# Tuning a minibinder against a Brachybacterium thermonuclease

The target is a thermonuclease family protein from Brachybacterium, and the binder is a helical protein of 93 residues.

Target: MSTAEGYAIAYVIDGDTIDVTTPSGETQRVRLLGINTPPEVSHNDEPAQCGGEEATEQLRALLPEGTSVHLQSDTAADDEDRYGRLLRYVELETGADVGHELISAGYAHAWVPASVPDPDRLDAYQDATDEAEAANAGSWATCPSLGESR

Starting design: NLLKMYYLEWKIARKFYKFLAKKNPDNEKILNKVNALDNIKEEKYPHAYKFYDYALDQYAELSEEEQEEFLKELDEDALEFFKKRLPPFYKNR

Structure prediction before any mutation:
Amino acid sequence: MSTAEGYAIAYVIDGDTIDVTTPSGETQRVRLLGINTPPEVSHNDEPAQCGGEEATEQLRALLPEGTSVHLQSDTAADDEDRYGRLLRYVELETGADVGHELISAGYAHAWVPASVPDPDRLDAYQDATDEAEAANAGSWATCPSLGESR
Amino acid sequence: NLLKMYYLEWKIARKFYKFLAKKNPDNEKILNKVNALDNIKEEKYPHAYKFYDYALDQYAELSEEEQEEFLKELDEDALEFFKKRLPPFYKNR
């Protein structure tokens, strides 16, 4: 059993951004494609928001340091954003889509930046978001919202 | 290593917004970023990446003269880190 990409979790920064170790031993930042989570700390005129710490904690639970992951690109989206972060779906060796799991648990929502094409999984992520909200899953039970979808 | 990368991102972002604050002393949004960066505790340095990314955007909007002026404020490690990670897009805006 092996990962297709040979990446390992170096650190979960927040609920939608991680650093991974590449097969060559370098660090690469990954932005989870198609999701957004509330900010955990105040930054750039954007205050910390309800659910931010919880999203980070949940992602860290799914992605402990050293976990082998598969990074899946989407040809409907850019490979990197303008900051050089890889835009990827993150999949466990089990095949589980980590972004989808975070949405279904109620800690993230379907999202894309303004004026970029929809990634292929966005519709499924939106359905998962609607289901989690309707079920009051996770932070939907305690927060007025988790941010705006597209 | 990873901790040094987070420290350098925080340090560079902090120096950048202090540089902007000197040029824009009445801009409350810039001053708020300086205050936020000054108050980030070491265990929260990884969260400074957002400030660093925004600093890259604003650095790209500076004149070439202002960019050179800012780079002179960085020590050797910070300068090497910053220049190595500048996308070509930011240099040619």

The binder's first helix lies against target strands, with Leu2 on Ala10, Met5 on Thr27, Tyr6 on Tyr11 and Asp19, and Glu9 paired with Arg29. Its third helix runs from target Tyr11 and Ile13 across the loop containing Glu40 and His43 to Arg82 and Tyr83. From the second helix, Lys33 reaches target Asn44.

All structures and outcomes here come from computation, not from measured affinities. Each candidate carries mutations made on the template, the best design so far, and is compared with it.

## 1. F51M and D57N

In the binder's third helix, Phe51 packs on target His43, while Asp57 forms a salt bridge with Arg82 and a hydrogen bond with Tyr83. The modelled interface deteriorates.

Met51 still meets His43, but Asn57 keeps only its packing on Tyr83. Losing the charge that paired with Arg82 is a plausible cause, though the methionine may contribute.

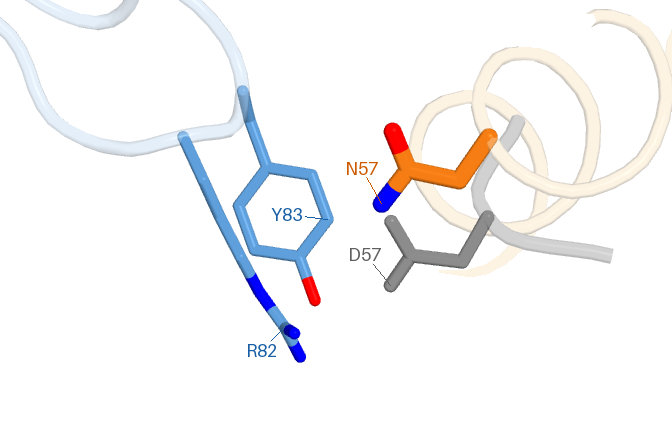
D57N beside target Arg82 and Tyr83, with the old side chain gray, the new one orange and target residues blue. Only one of the repeated predictions is pictured each time, with dashes for its possible hydrogen bonds; some don't hold up in repeat predictions, and the text doesn't count them.

## 2. Y6F

The binder's Tyr6 rests on target Tyr11 and Asp19 and hydrogen-bonds to the latter. Replacing it brings a large predicted loss.

Phe6 packs on Tyr11 and Ile13 but leaves Asp19, and binder Lys33 loses its hydrogen bond to Asn44. Since only a hydroxyl has been removed, its bond to the aspartate probably helps position the first helix.

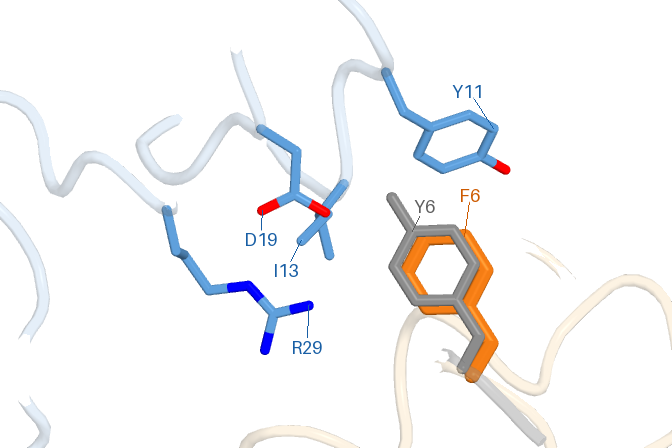
Y6F with target Tyr11, Ile13, Asp19 and Arg29.

## 3. L2A and K33T

Binder Leu2 covers target Ala10, and Lys33 packs against and hydrogen-bonds to Asn44. This candidate is less likely to bind, by the model.

Ala2 only grazes Thr27, and Thr33 hardly reaches Asn44. Binder Tyr17, Lys29 and Lys50 gain polar contacts with the target's Asn44, Asp45 and His43 respectively, but these apparently cannot make up for the shortened side chains.

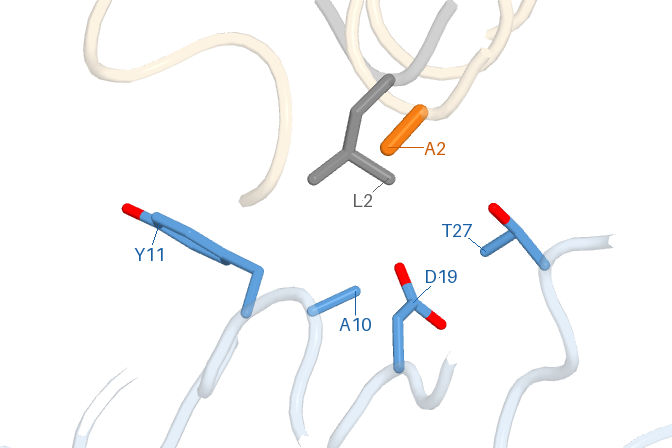
L2A with target Ala10, Tyr11, Asp19 and Thr27.

## 4. D53S and Y54F

These third-helix neighbours pack on different target loops, Asp53 on Tyr83 and Tyr54 on Asn44. The pair is predicted to impair binding severely.

Both replacements keep those partners, although binder Asp57 stops packing on Tyr83. The missing charge or hydroxyl may matter, but the contacts do not explain so large a loss.

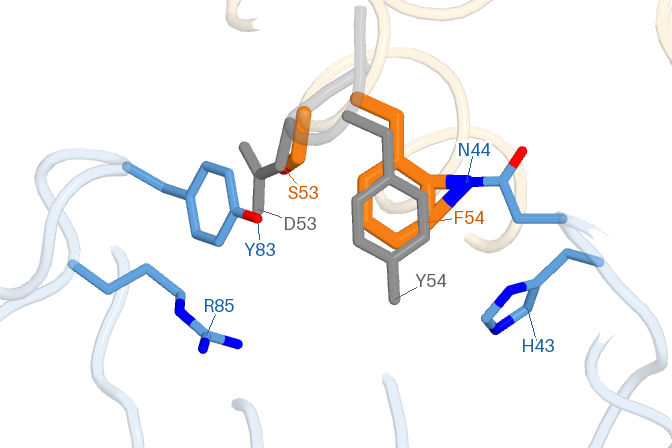
Y54F and D53S with target His43, Asn44, Tyr83 and Arg85.

## 5. F89Y

Phe89, in a loop near the binder's C-terminus, has no consistent contact with the target. The modelled interface improves, and this candidate becomes the template.

Tyr89 packs on target Arg82. Tyrosine offers a flat ring and a polar tip, a combination that may suit an arginine at the interface's edge.

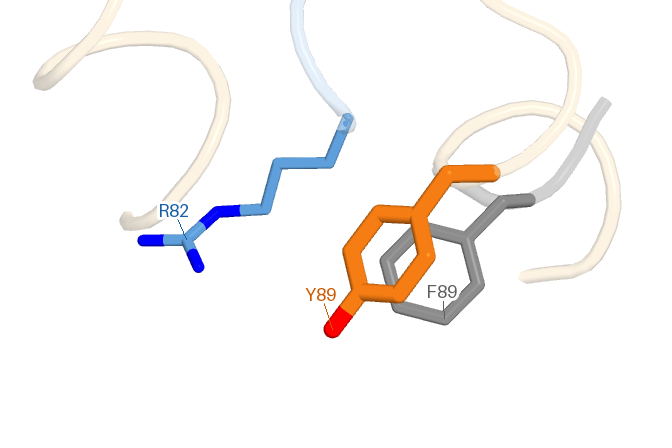
F89Y with target Arg82.

## 6. R85S

The binder's Arg85, in its fifth helix, just brushes target Thr27. The mutation is predicted to be harmful.

Ser85 makes no lasting contact, and binder Pro87 comes off target Tyr83. The arginine may act indirectly, supporting the loop that follows it.

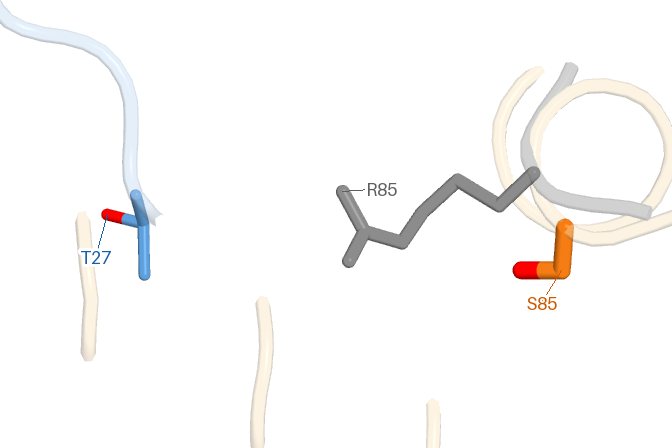
Binder R85S with target Thr27.

## 7. L2Y and Y89E

Binder Leu2 sits on target Ala10, and the recently added Tyr89 on Arg82. The result is a predicted loss.

Tyr2 reaches both Ala10 and Tyr11, but Glu89 fails to engage Arg82 despite its opposite charge, and binder Pro87 leaves Tyr83. Removing the ring at 89 could account for this, though the mutations are not separated.

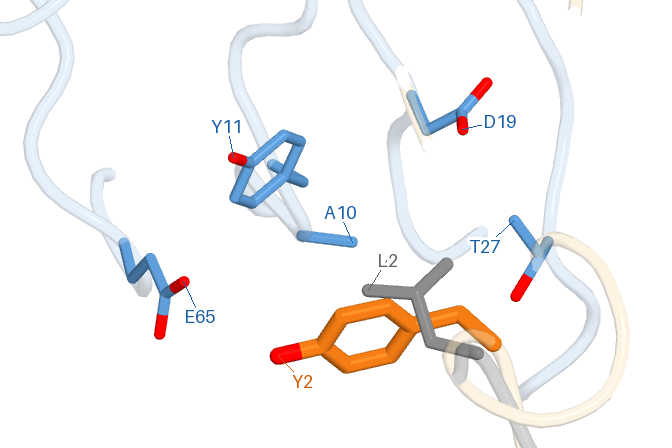
L2Y with target Ala10, Tyr11, Asp19, Thr27 and Glu65.

## 8. E43V and D53V

In the binder's third helix, Glu43 has no regular target partner and Asp53 packs on Tyr83. The modelled interface deteriorates sharply.

Val43 stays out of contact and Val53 still touches Tyr83, but the binder shifts. New contacts form, while its Tyr6 leaves target Tyr11 and its Lys33 leaves Asn44. Valine branches close to the backbone and suits helices poorly, so these substitutions may disturb the central helix.

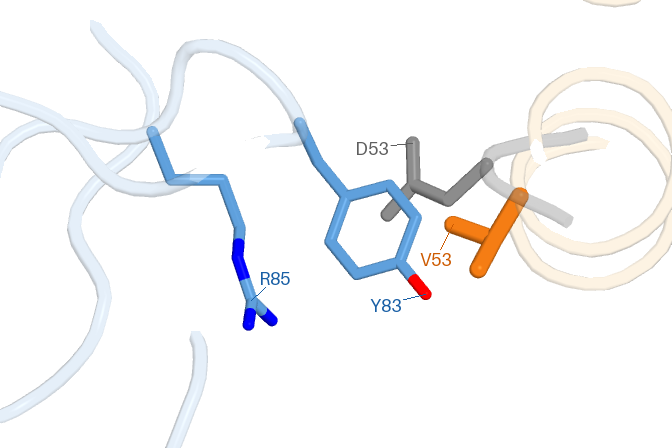
D53V with target Tyr83 and Arg85.

## 9. H47V

His47, also in the binder's third helix, packs on target Glu40 and Val41. Predicted binding is essentially unchanged, so the template stays.

Val47 touches only Val41. Histidine's particular chemistry seems dispensable here, with a nonpolar contact perhaps offsetting the shorter reach.

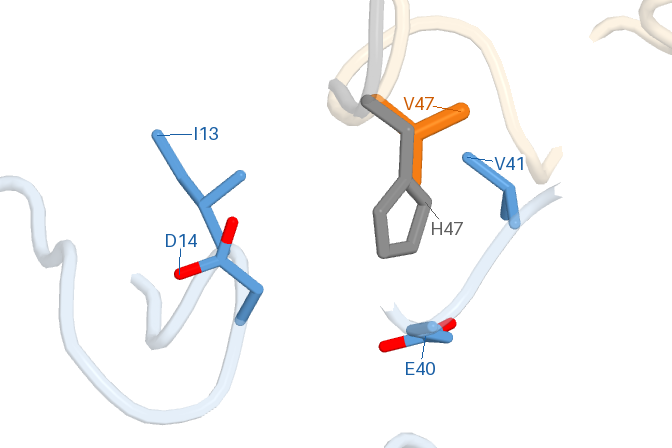
H47V with target Ile13, Asp14, Glu40 and Val41.

## 10. L2N and H47G

These mutations replace the binder's contact with target Ala10, made by Leu2, and with Glu40 and Val41, made by His47. By the model, binding becomes less likely.

Asn2 hydrogen-bonds to Thr27, while Gly47 scarcely touches Ile13. Binder Lys33 and Lys50 lose their hydrogen bonds to target Asn44 and His43. Both mutations give up packing, and glycine may also loosen the helix.

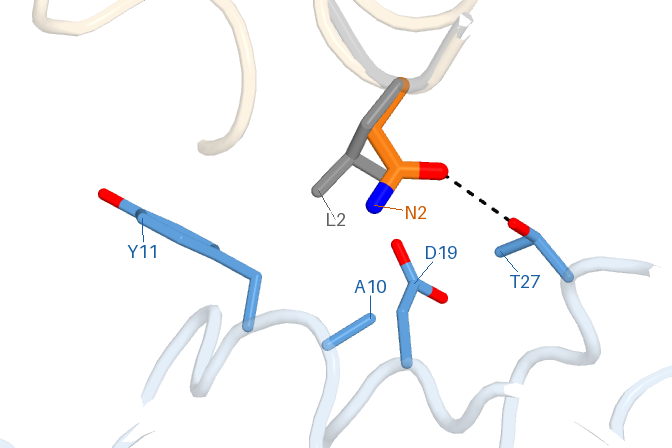
L2N with target Ala10, Tyr11, Asp19 and Thr27.

## 11. E43H

The binder's Glu43 makes no persistent contact with the target. Changing it is predicted to be harmless but brings no gain, and the template is kept.

The histidine finds no partner either, which probably explains the indifference. Binder Lys50 loses its hydrogen bond to the target's His43 without evident cost.

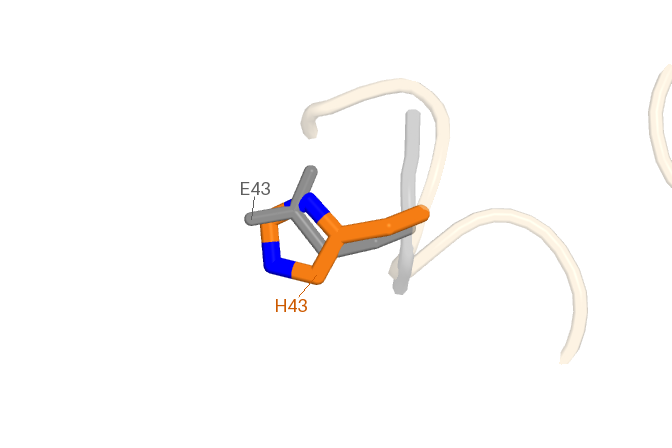
Binder E43H, with no target residue near enough to draw.

## 12. E43D

The same unpartnered glutamate now becomes a shorter acid. The modelled interface holds level, leaving the template in place.

Binder Asp43 remains clear of the target, and the Lys50 hydrogen bond again disappears. Neither that bond nor the glutamate's length appears essential.

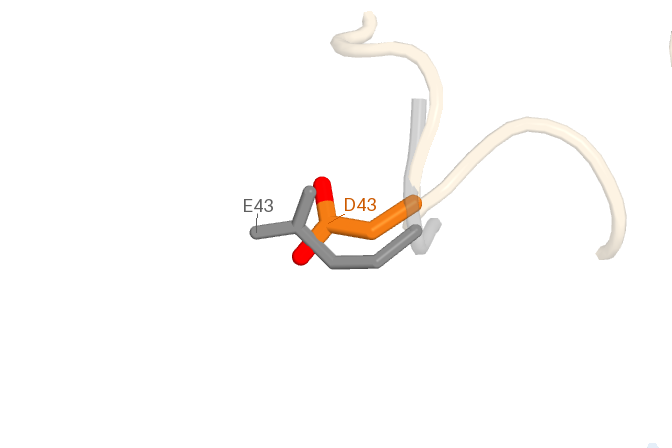
Binder E43D, with no target residue within drawing range.

## 13. E9L and Y49W

Binder Glu9 forms the salt bridge with target Arg29. Tyr49 lies over Ile13 and Thr17 and hydrogen-bonds to Asp14 and Thr17. The predicted loss is large.

The model cannot place this binder reliably, so its contacts are unknown. Leucine cannot pair with arginine, and tryptophan is bulkier than tyrosine and lacks its hydroxyl. Either change could undo this polar patch.

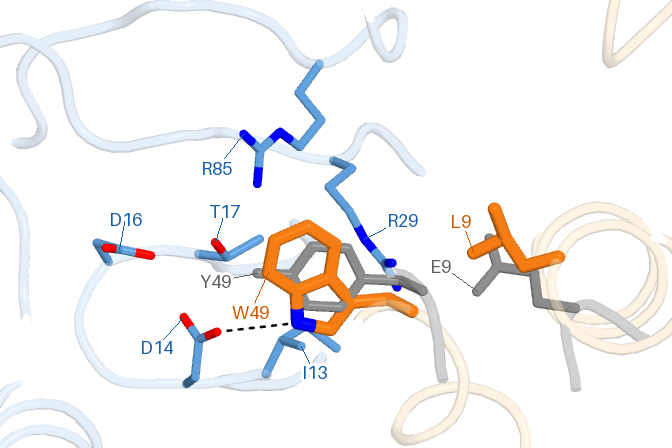
Y49W and E9L with target Ile13, Asp14, Asp16, Thr17, Arg29 and Arg85.

## 14. I40L and H47L

Ile40, in a binder loop, has no stable target contact, while His47 lies on Glu40 and Val41. Together the mutations give a predicted gain, and both enter the template.

Leu47 keeps the histidine's partners and adds Ile13 and Asp14, while binder Leu40 lightly touches Val41. Leucine favors helices and seems to fill the space at 47 better than valine. That is the likelier source of the gain, although neither mutation is tested alone.

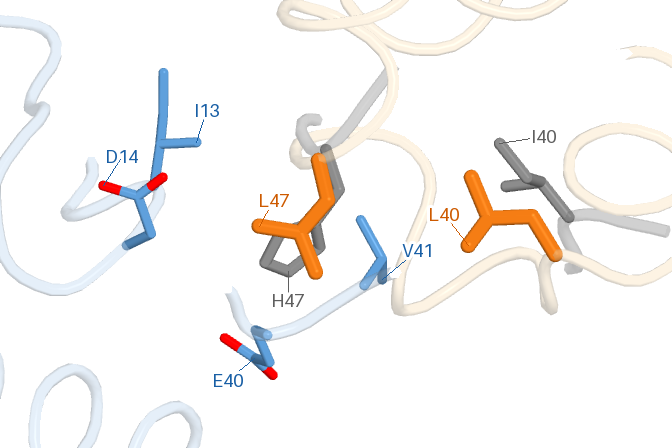
H47L and I40L with target Ile13, Asp14, Glu40 and Val41.

## 15. K29T and D53S

In the template, second-helix Lys29 forms a salt bridge with target Asp45, and Asp53 packs on Tyr83. This combination is predicted to impair binding.

Ser53 stays on Tyr83, but Thr29 hardly reaches Asp45, and binder Lys33 loses its bond to Asn44. A weaker hold on that loop is plausible, though D53S has now appeared in both this loss and an earlier one.

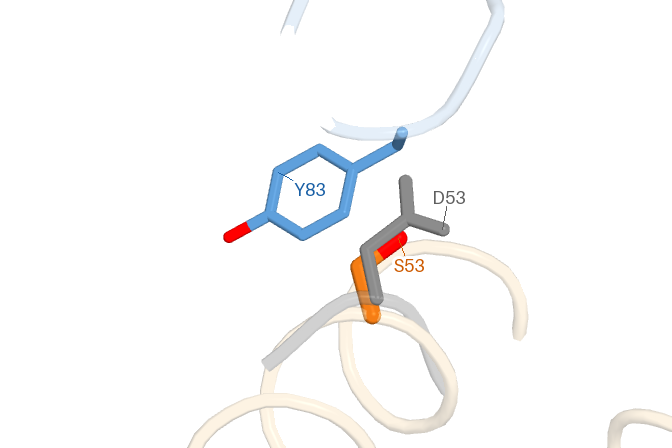
D53S with target Tyr83.

## 16. D53Y

Binder Asp53, lying against target Tyr83, is now mutated alone. The model finds binding about as likely as before, and the template stands.

Tyr53 packs on target Tyr83 and Arg85 and hydrogen-bonds to Arg29, while binder Tyr54 gains a bond to His43. The acid is evidently replaceable, and the new contacts may merely compensate for removing it near the target's arginines.

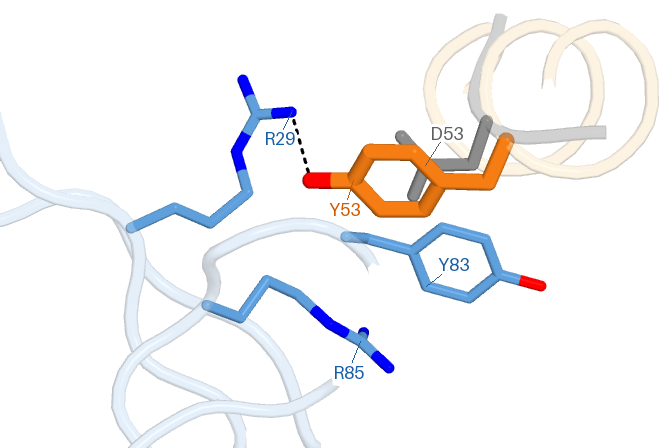
D53Y with target Arg29, Tyr83 and Arg85.

## 17. E9P and L47E

Binder Glu9 pairs with target Arg29, and Leu47 nestles among Ile13, Asp14, Glu40 and Val41. The pair is predicted to be very harmful.

No dependable binding arrangement emerges. Proline cannot make the salt bridge and tends to break helices, while Glu47 would put negative charge beside Asp14 and Glu40. Either might suffice.

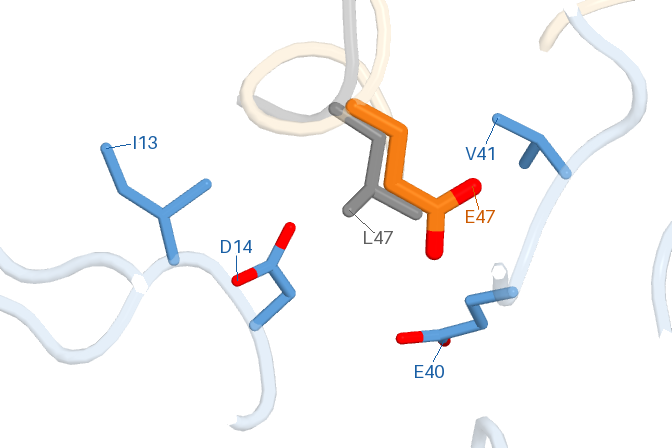
L47E laid onto the template's pose, with target Ile13, Asp14, Glu40 and Val41.

## 18. F51Y and Y54R

Binder Phe51 packs on target His43, and Tyr54 on His43 and Asn44. The modelled interface deteriorates.

Tyr51 keeps its packing and adds a hydrogen bond to the backbone of Ser42. Arg54, however, only skims Asn44, and binder Lys33 loses its bond there. The lost ring at 54 may outweigh the new bond.

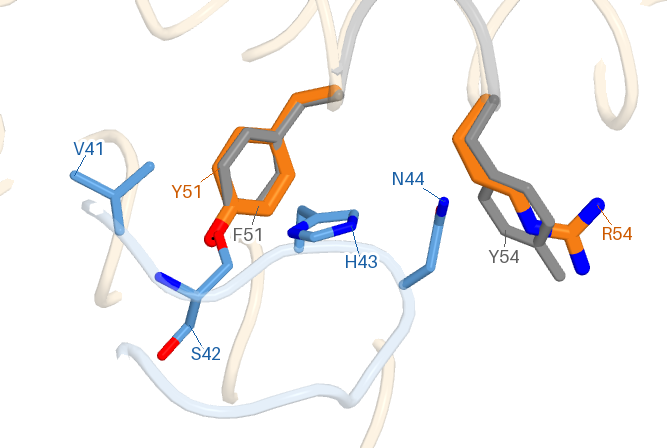
F51Y and Y54R with target Val41, Ser42, His43 and Asn44.

## What the predictions favor

The best design is candidate 14, which carries I40L, H47L and F89Y. It is predicted to bind far better than the start, with a confidently modelled interface.

Final design: NLLKMYYLEWKIARKFYKFLAKKNPDNEKILNKVNALDNLKEEKYPLAYKFYDYALDQYAELSEEEQEEFLKELDEDALEFFKKRLPPYYKNR

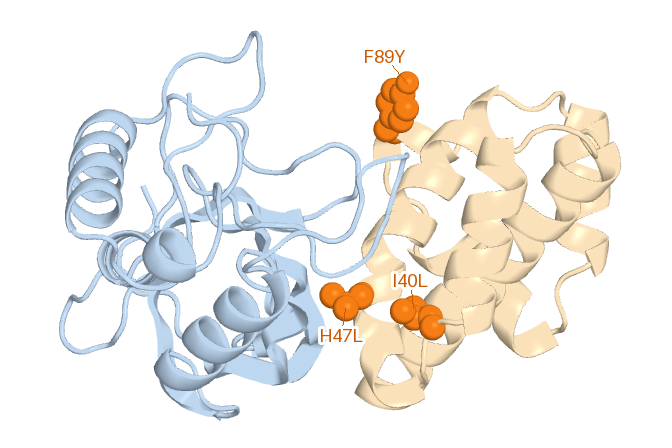
The final complex, with the target pale blue, the binder pale orange and the mutated side chains as orange spheres.

On the target's strands, the predictions favor tyrosine at binder position 6, whose hydroxyl meets Asp19. They also support keeping Glu9 opposite Arg29, Tyr49 against Asp14 and Thr17, and Leu2 on Ala10, though these were changed only in pairs.

Between target Ile13 and Val41, binder position 47 does best with a nonpolar leucine, accompanied by Leu40. The adjoining target loop seems to want rings at binder positions 51 and 54 against His43, and long lysines at 33 and 29 to reach Asn44 and Asp45.

Near target Arg82 and Tyr83, the model favors an acid at binder position 57, aspartate or tyrosine at 53, and the supporting Arg85. Tyr89 is also favored, although its contact with Arg82 does not persist in the final model, where binder Tyr90 hydrogen-bonds to that arginine.

The predictions argue against stripping paired charges or hydroxyls, shortening side chains that reach the target's loops, placing acid beside Asp14 and Glu40, and putting proline, glycine or repeated valines in the contact helices. Extra contacts alone are no guarantee of a predicted gain.